Case study: a nanobody against a bacterial pterin dehydratase

The target is 4a-hydroxytetrahydrobiopterin dehydratase from Oceanospirillales, an enzyme that helps regenerate the pterin cofactor used by aromatic amino acid hydroxylases. Its sequence is: MSQCLEETALQTALAAMPGWEHLLVDGADAIGKCWHFADFAGAFRMAEQVAALAEERNHHPRMTVDWGKLTILWWSHEAGGVTSADLQMAQGCDAISG

The binder is a nanobody, a single antibody domain that reaches its target mainly through three loops, CDR1, CDR2 and CDR3. It starts as: QVQLVESGGGLAKPGGSLRLSCVATGTVDSIFAMGWYRQAPGKDRELVAEIFVKGTTFYADSVKGRFTISRDDAKNAVYLQMSDLKSEDTAVYYCNILDRVRRSGTTRFKAYWGQGTRVTVSS

Here is the predicted structure of the unmutated complex.
């Protein structure tokens, strides 16, 4: 069972995760990051890899694919905020983007 | 076919140390992540530590500062150095490897799991 990170723990974790920011999605705490690409196809190729990881880990983000940009948001609906699972998936996204 | 062989579990006293090892045999495409999960009696399996292809690591809060994950790519091995052991670390520990397969622009991740190695911490 996953528990929401306390505010201090969340901010400490984000300090070690460049580009990830705390924000609200429909009133719930979430973390988000944007990646930039030369075109839509590049953004989509990363999104496809993140989707594959999400399916394997059974933990899914909100993704927005724009021309030259991918935005990814993580939060845990049942917990109503950010859990350690969201942090784990965010680090997986960073590993994909390299 | 990939098989994971775990070792290093056993009995420890509080404050003690153990080192878990896991070696993958068989054919993998590209190892994306390696990690350790644990399941205590009556509890769900939980992530303990994970190390990614780029070397970055993730630790559960309950083990930060006490456990260290590392990998040896030449041996397709992952290790968990467990220090300052506590009774709440008692669990079956499972090795996990996440293989990334790319074919024709499509990506799939395939997880492999070990059979588990028991760690018991008691006075």
């Amino acid at each position: 069972m996953s528990q929401c990170l306390e505010e201090t723990a969340l901010q400490t974790a984000l300090a070690a995760m460049p580009g990830w920011e705390h924000l609200l999605v429909d009133g719930a705490d979430a973390i988000g990051k944007c990646w930039h690409f030369a075109d839509f196809a590049g953004a989509f190729r990363m999104a496809e890899q993140v989707a594959a990881l999400a399916e394997e880990r059974n933990h899914h983000p909100r993704m927005t694919v724009d021309w030259g940009k991918l935005t990814i948001l993580w939060w845990s609906h049942e917990a109503g905020g950010v859990t350690s699972a969201d942090l784990q998936m965010a680090q997986g996204c960073d590993a994909i983007s390299g | 076919q990939v098989q994971l062989v775990e070792s290093g579990g056993g009995l420890a006293k509080p404050g003690g140390s153990l080192r878990l090892s896991c070696v993958a045999t068989g054919t993998v495409d590209s190892i994306f992540a390696m990690g350790w999960y644990r399941q205590a009696p009556g509890k769900d399996r939980e992530l303990v530590a994970e190390i990614f292809v780029k070397g970055t690591t993730f630790y559960a809060d309950s083990v930060k500062g006490r456990f260290t994950i590392s990998r040896d790519d030449a041996k397709n091995a992952v290790y968990l150095q467990m220090s300052d052991l506590k009774s709440e670390d008692t669990a079956v520990y499972y090795c996990n490897i996440l293989d990334r397969v790319r074919r024709s622009g499509t990506t799939r991740f395939k997880a492999y799991w070990g059979q588990g190695t028991r760690v018991t911490v008691s006075s």

Both chains are numbered sequentially from their first residue, so the nanobody numbers follow no antibody scheme. Every structure and every effect on binding described here comes from computation, not from a laboratory test.

The site is mostly helical. One stretch of the target offers Glu48, Gln49, Ala52, Leu53, Glu56 and Arg57; another offers Leu87, Gln88, Gln91, Gly92, Ala95 and Ile96. It is therefore a greasy surface edged with polar and charged groups. In the starting model, the binder's Phe32 (CDR1) lies against Leu53, Ala95 and Ile96. From CDR2, Phe52 and Phe58 cover the second stretch, while Glu50 forms a salt bridge with Arg57. CDR3 lies along the first stretch, with Phe109 against Ala52, Leu53 and Glu56.

The first round makes one replacement in CDR2, phenylalanine 52 to methionine. The phenylalanine rests on the target's Gln91, Gly92 and Ala95. Set against the running best, here the starting design, the variant is predicted to be a much weaker binder. The model finds no reliable placement for it. Methionine is also hydrophobic, so the contacts alone do not explain so large a loss.

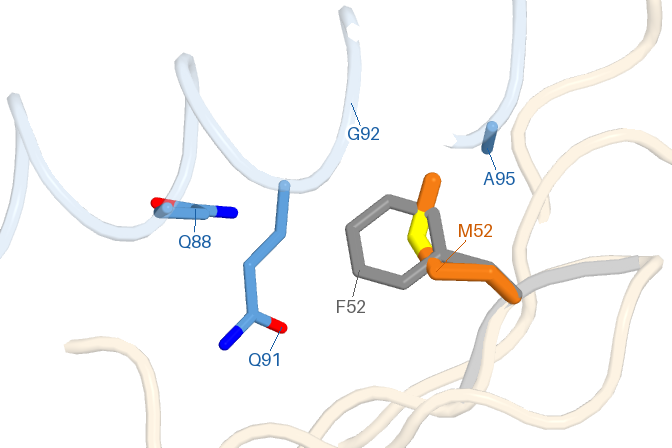
Phenylalanine 52 to methionine, with the old side chain gray, the new one orange and the target's Gln88, Gln91, Gly92 and Ala95 blue. These views use one predicted model apiece and draw its polar contacts as dashes; the text goes by what most predictions agree on, which may be fewer bonds.

The next round returns to the starting design and changes two CDR3 residues: arginine 100 to threonine and arginine 102 to tyrosine. Arg100 lightly brushes the target's Gln49 and Ile96, and Arg102 hydrogen-bonds to Gln49. With both replacements in, the binder is expected to end up weaker. Neither new side chain keeps a steady contact, and nearby Thr107 loses its side-chain hydrogen bond to Glu48. The likely reason is a looser hold by CDR3 as a whole, but the pair cannot be separated.

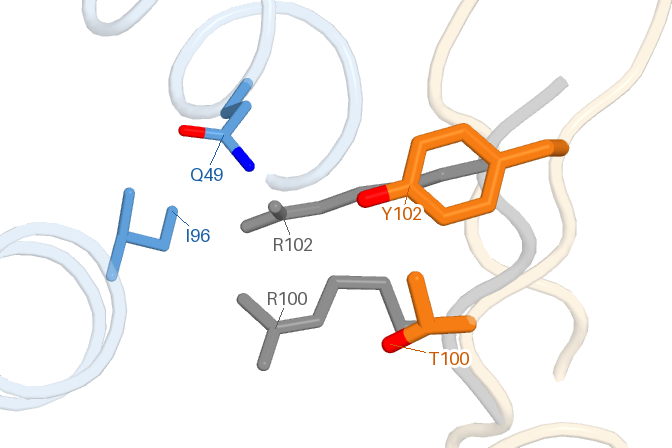
Arginine 100 to threonine and arginine 102 to tyrosine, near the target's Gln49 and Ile96.

In CDR1, the replacement is phenylalanine 32 to arginine, at the side chain resting on Leu53, Ala95 and Ile96. Once it is in the sequence, predicted affinity is far lower, and no trustworthy pose emerges. A positive charge probably suits this hydrophobic patch poorly.

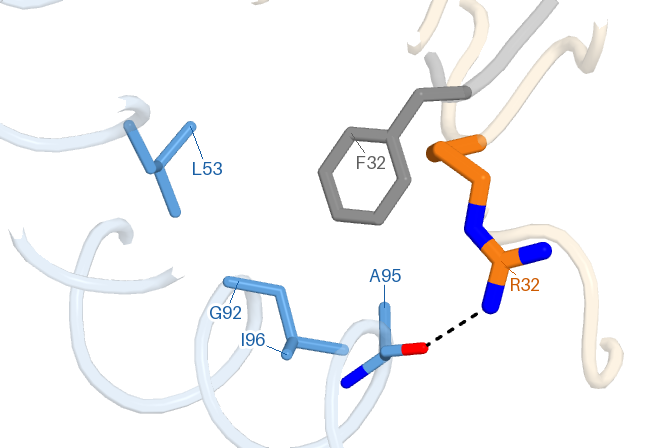
Phenylalanine 32 to arginine, beside the target's Leu53, Gly92, Ala95 and Ile96.

Glutamate 50 to glycine removes a CDR2 side chain that pairs with Arg57 and hydrogen-bonds to Gln88. The computed reading is probably no real difference. Gly50 makes no steady contact, and Phe58 gives up Leu87 and Gln91, while Phe109 gains Ile96. The salt bridge may repay little more than the cost of stripping water from two charged groups.

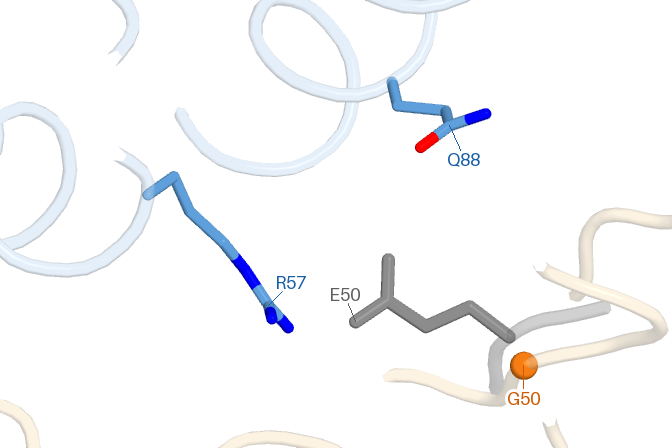
Glutamate 50 to glycine, opposite the target's Arg57 and Gln88.

Two CDR2 replacements come next, again in the starting design: phenylalanine 52 to leucine and lysine 54 to tyrosine. Phe52 covers Gln91, Gly92 and Ala95; Lys54 lies against Gly98. If both are made, the binder is predicted to bind the target about equally well. Leu52 keeps Gln91 and Ala95, and Tyr54 touches Ala95 as well as Gly98. The tyrosine's added contact may offset the smaller side chain at 52, though neither effect is isolated.

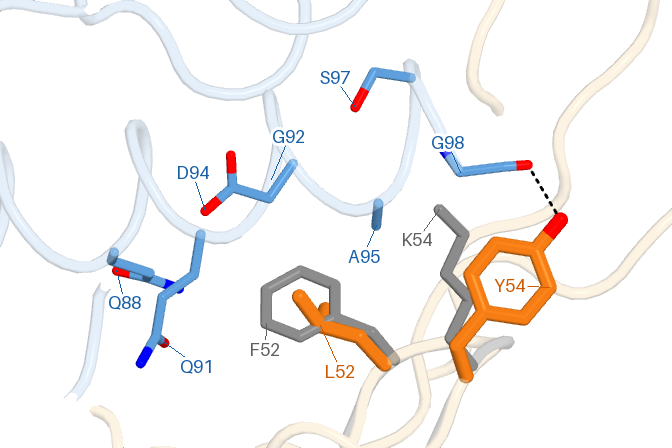
Phenylalanine 52 to leucine and lysine 54 to tyrosine, over the target's Gln88, Gln91, Gly92, Asp94, Ala95, Ser97 and Gly98.

The following round pairs two CDR3 replacements, arginine 102 to isoleucine and phenylalanine 109 to tyrosine. Arg102 hydrogen-bonds to Gln49, and Phe109 sits on Ala52, Leu53 and Glu56. Against the running best, still the starting design, the variant is modelled as an equivalent binder. Ile102 only grazes Gln49, while Tyr109 keeps all three of its predecessor's contacts. An aromatic ring at 109 seems to be enough to hold them, with or without the hydroxyl.

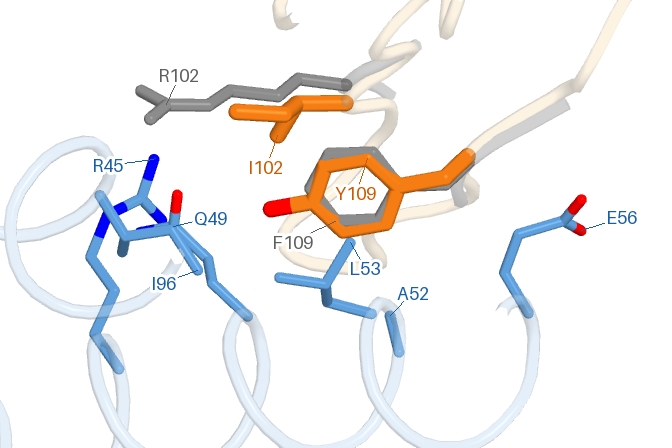
Arginine 102 to isoleucine and phenylalanine 109 to tyrosine, near the target's Arg45, Gln49, Ala52, Leu53, Glu56 and Ile96.

Three replacements now arrive together: phenylalanine 52 to tyrosine in CDR2, with threonine 106 to asparagine and alanine 111 to asparagine in CDR3. Phe52 has its usual place on Gln91, Gly92 and Ala95, whereas Thr106 and Ala111 make only slight contact with Glu48 and Glu56. With all three in, the binder is predicted to end up binding much like the running best. Tyr52 keeps the old contacts and adds a hydrogen bond to the backbone of Gln88, and Asn111 hydrogen-bonds to Glu56. These polar gains may be cancelled by the cost of shedding water.

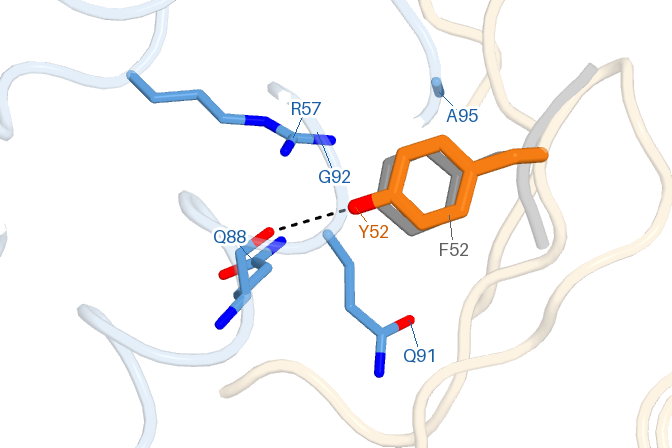
Phenylalanine 52 to tyrosine, near the target's Arg57, Gln88, Gln91, Gly92 and Ala95.

Lysine 54 to asparagine is a single CDR2 replacement at the residue that lies against Gly98. Once it is made, predicted affinity is higher. Asn54 shifts its contact to Ala95. A shorter, uncharged side chain probably sits more easily on this small residue than a long, charged one. Asparagine 54 is carried forward.

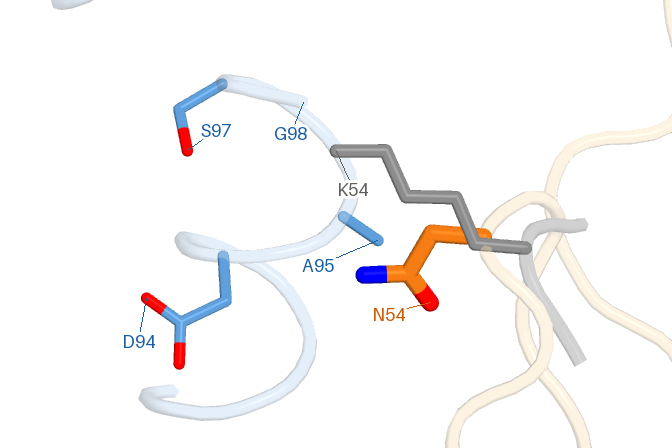
Lysine 54 to asparagine, near the target's Asp94, Ala95, Ser97 and Gly98.

From this new running best, three positions change: glutamate 50 to serine and asparagine 54 to histidine in CDR2, and arginine 102 to glutamate in CDR3. Glu50 holds Arg57 and Gln88, Asn54 touches Ala95, and Arg102 now only skims Gln49. The computed reading is probably a loss in affinity. Ser50 has just a slight contact with Gln88, His54 reaches Ala95 and Gly98, and Thr107 again loses contacts in CDR3. Weaker polar anchoring is a plausible reason, but no one replacement can be blamed.

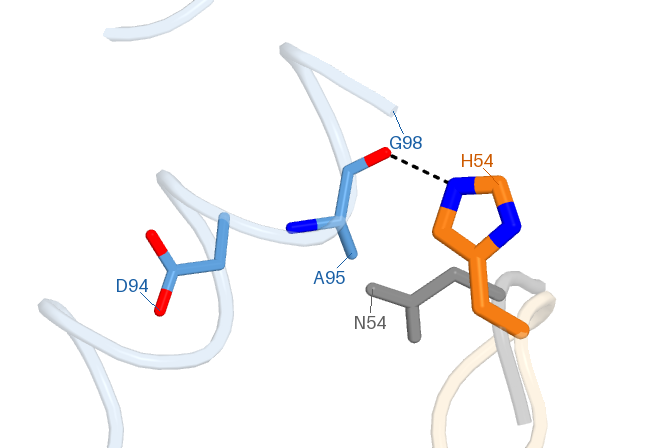
Asparagine 54 to histidine, near the target's Asp94, Ala95 and Gly98.

The next pair is threonine 56 to asparagine in CDR2 and threonine 106 to arginine in CDR3. Thr56 has no steady contact with the target, and Thr106 grazes Glu48. If both are made, the binder is predicted to bind the target better. Asn56 gains a hydrogen bond to Gln91, while Arg106 still touches Glu48 only lightly. The new polar contact at 56 is the more visible candidate, though the two are never tested apart. Both are kept.

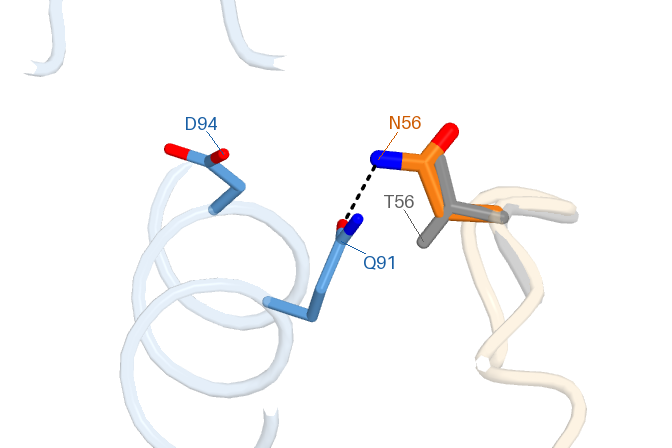
Threonine 56 to asparagine, near the target's Gln91 and Asp94.

Three replacements follow: phenylalanine 32 to leucine, leucine 98 to tyrosine and arginine 102 to asparagine. Phe32 covers Leu53, Gly92, Ala95 and Ile96; Leu98, in CDR3, touches Glu56; Arg102 skims Gln49. Set against the running best, the variant is predicted to be a far weaker binder. Leu32 keeps all but Gly92, and Tyr98 even adds Arg57. The loss of the aromatic ring at 32 may matter, but the contacts do not account for the size of the drop.

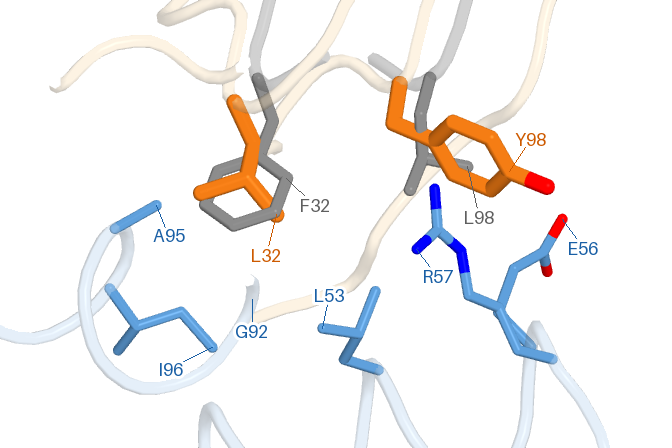
Phenylalanine 32 to leucine and leucine 98 to tyrosine, near the target's Leu53, Glu56, Arg57, Gly92, Ala95 and Ile96.

Position 32 changes again, phenylalanine to asparagine, alongside leucine 98 to methionine and glycine 105 to arginine. The first two old residues have the contacts just described, and Gly105 lies lightly by Glu48. With these in, the binder is expected to end up much weaker. Asn32 retains only a trace of contact with Ala95, although Met98 gains Leu53 and Arg57. Arg105 also brings a positive charge near the target's Arg45. Lost hydrophobic cover and this repulsion are both likely contributors.

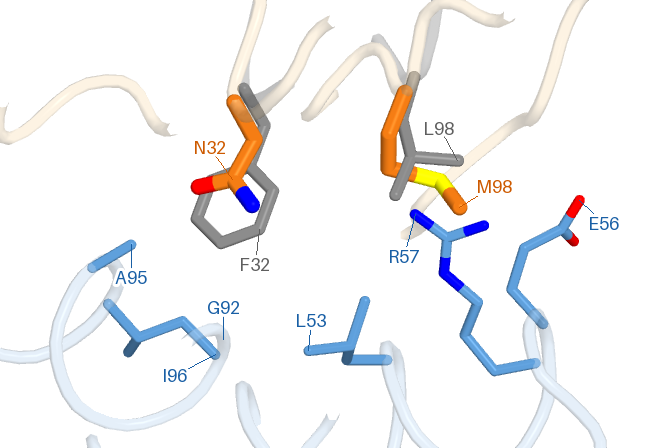
Phenylalanine 32 to asparagine and leucine 98 to methionine, near the target's Leu53, Glu56, Arg57, Gly92, Ala95 and Ile96.

Alanine 111 to serine is made alone, at the CDR3 residue that grazes Glu56. Predicted affinity is essentially unchanged. Ser111 hydrogen-bonds to Glu56 through both its backbone and its side chain, a gain perhaps balanced by the cost of shedding water.

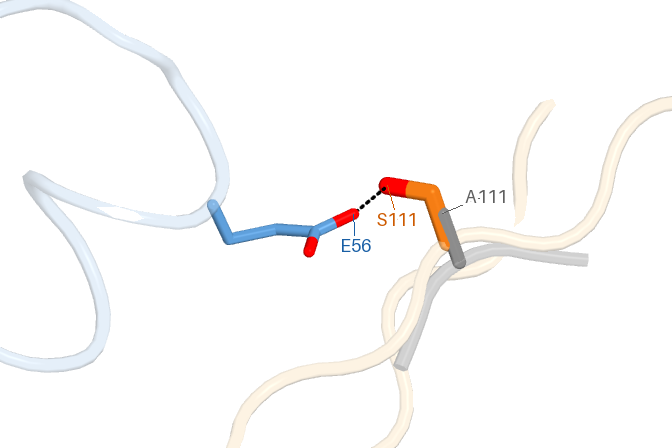
Alanine 111 to serine, beside the target's Glu56.

Two neighbouring CDR2 strands of contact are altered next: glutamate 50 to proline and phenylalanine 52 to asparagine. Glu50 pairs with Arg57 and Gln88, and Phe52 covers Gln91, Gly92 and Ala95. The computed reading is a large probable loss in affinity, with no dependable pose for either residue. Proline's rigidity and asparagine's polarity could each disturb the loop's fit, and the two cannot be told apart.

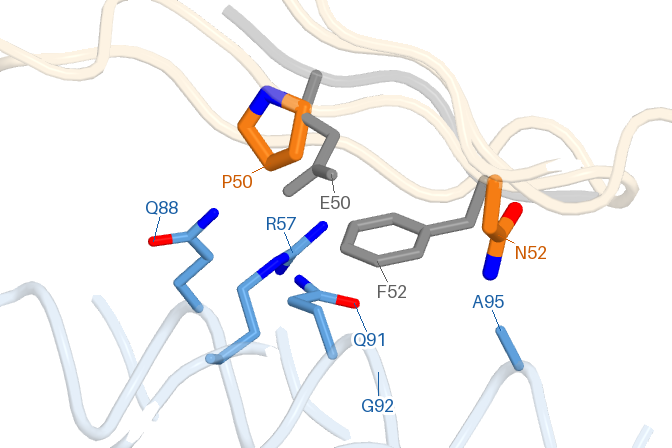
Glutamate 50 to proline and phenylalanine 52 to asparagine, near the target's Arg57, Gln88, Gln91, Gly92 and Ala95.

Another trio consists of phenylalanine 58 to leucine in CDR2, with valine 101 to phenylalanine and alanine 111 to serine in CDR3. Phe58 rests on Ser84, Leu87 and Gln88, Val101 has no steady contact, and Ala111 grazes Glu56. If all three are made, the binder is predicted to bind the target better. Leu58 keeps Leu87 and Gln88, Phe101 still touches nothing steadily, and Ser111 regains its bonds to Glu56. Serine 111 alone made no real difference, so the gain probably needs leucine 58, phenylalanine 101 or the combination. All three are carried forward.

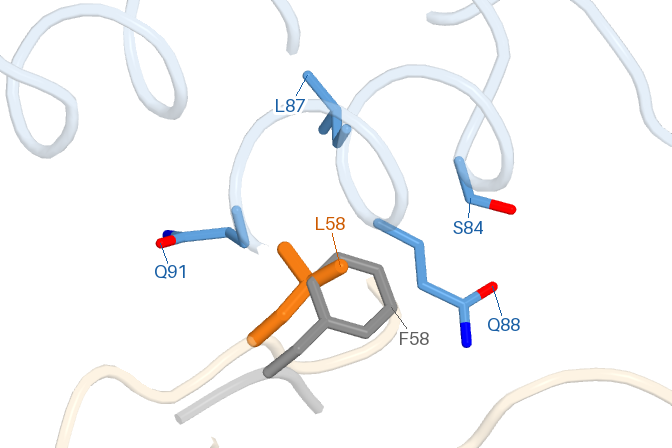
Phenylalanine 58 to leucine, near the target's Ser84, Leu87, Gln88 and Gln91.

The running best now receives leucine 58 to tyrosine and arginine 100 to leucine. Leu58 lies on Leu87 and Gln88, and Arg100 lightly meets Gln49, Ala95 and Ile96. Set against the running best, this variant is predicted to be a much weaker binder. Tyr58 merely grazes Ser84, and Leu100 has no steady contact. Lost hydrophobic contact at 58 is a likely part of the reason, though the pair stays unresolved.

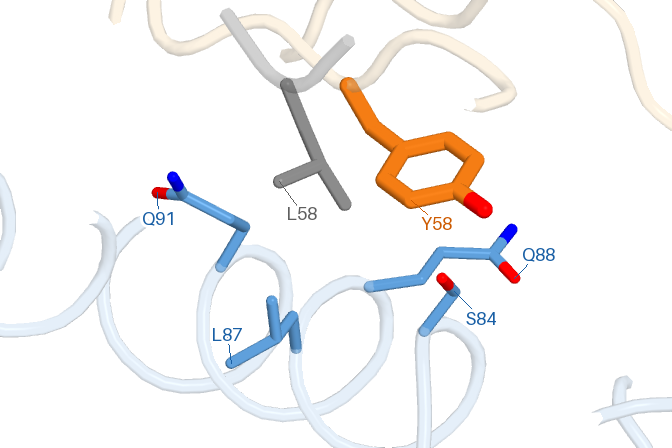
Leucine 58 to tyrosine, near the target's Ser84, Leu87, Gln88 and Gln91.

Three CDR2 replacements form the next round: phenylalanine 52 to valine, asparagine 54 to tyrosine and leucine 58 to glutamate. The old residues cover Gln91, Gly92 and Ala95 from 52, Ala95 from 54, and Leu87 and Gln88 from 58. With all three in, the binder is expected to end up far weaker. The whole pose shifts: Val52 now meets Gln88, Tyr54 meets Gln91, Glu58 meets Ser84, and Phe32 loses Leu53 and Ile96. A smaller side chain at 52 and a charge at 58 probably undo the hydrophobic fit together.

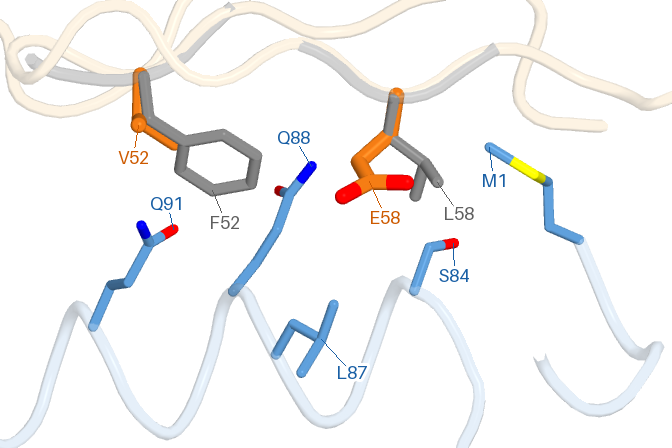
Phenylalanine 52 to valine and leucine 58 to glutamate, near the target's Met1, Ser84, Leu87, Gln88 and Gln91.

The rounds end here, and the overall best is the design carrying asparagine 54, asparagine 56, leucine 58, phenylalanine 101, arginine 106 and serine 111. It is predicted to bind far better than the starting design. Its sequence is: QVQLVESGGGLAKPGGSLRLSCVATGTVDSIFAMGWYRQAPGKDRELVAEIFVNGNTLYADSVKGRFTISRDDAKNAVYLQMSDLKSEDTAVYYCNILDRFRRSGRTRFKSYWGQGTRVTVSS

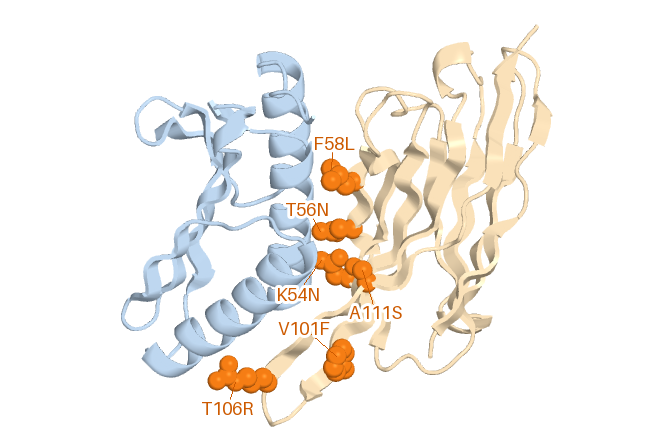
The whole final complex, with the target pale blue, the binder pale orange and the side chains that differ from the start shown as orange spheres.

The predictions favor a binder that covers the target's greasy helical surface and adds modest polar contacts at its edge. Position 32 wants phenylalanine, against Leu53, Gly92, Ala95 and Ile96: arginine alone is predicted to be very costly, and leucine and asparagine appear only in losing combinations. Position 52 favors phenylalanine; tyrosine, and leucine alongside tyrosine 54, are tolerated, but methionine alone is not. Position 58 favors leucine on Leu87 and Gln88, with tyrosine and glutamate best avoided, though no replacement there is tested alone. Position 109 suits an aromatic ring.

At the edge, a compact, uncharged asparagine at 54 is the clearest single gain, and asparagine at 56 is promising for its bond to Gln91. Striking polar contacts are no guarantee: the salt bridge from Glu50 to Arg57 can go at little predicted cost in the starting design, and serine 111 bonds to Glu56 without a gain of its own. Charge on the hydrophobic patch, and extra positive charge near Arg45, are best avoided.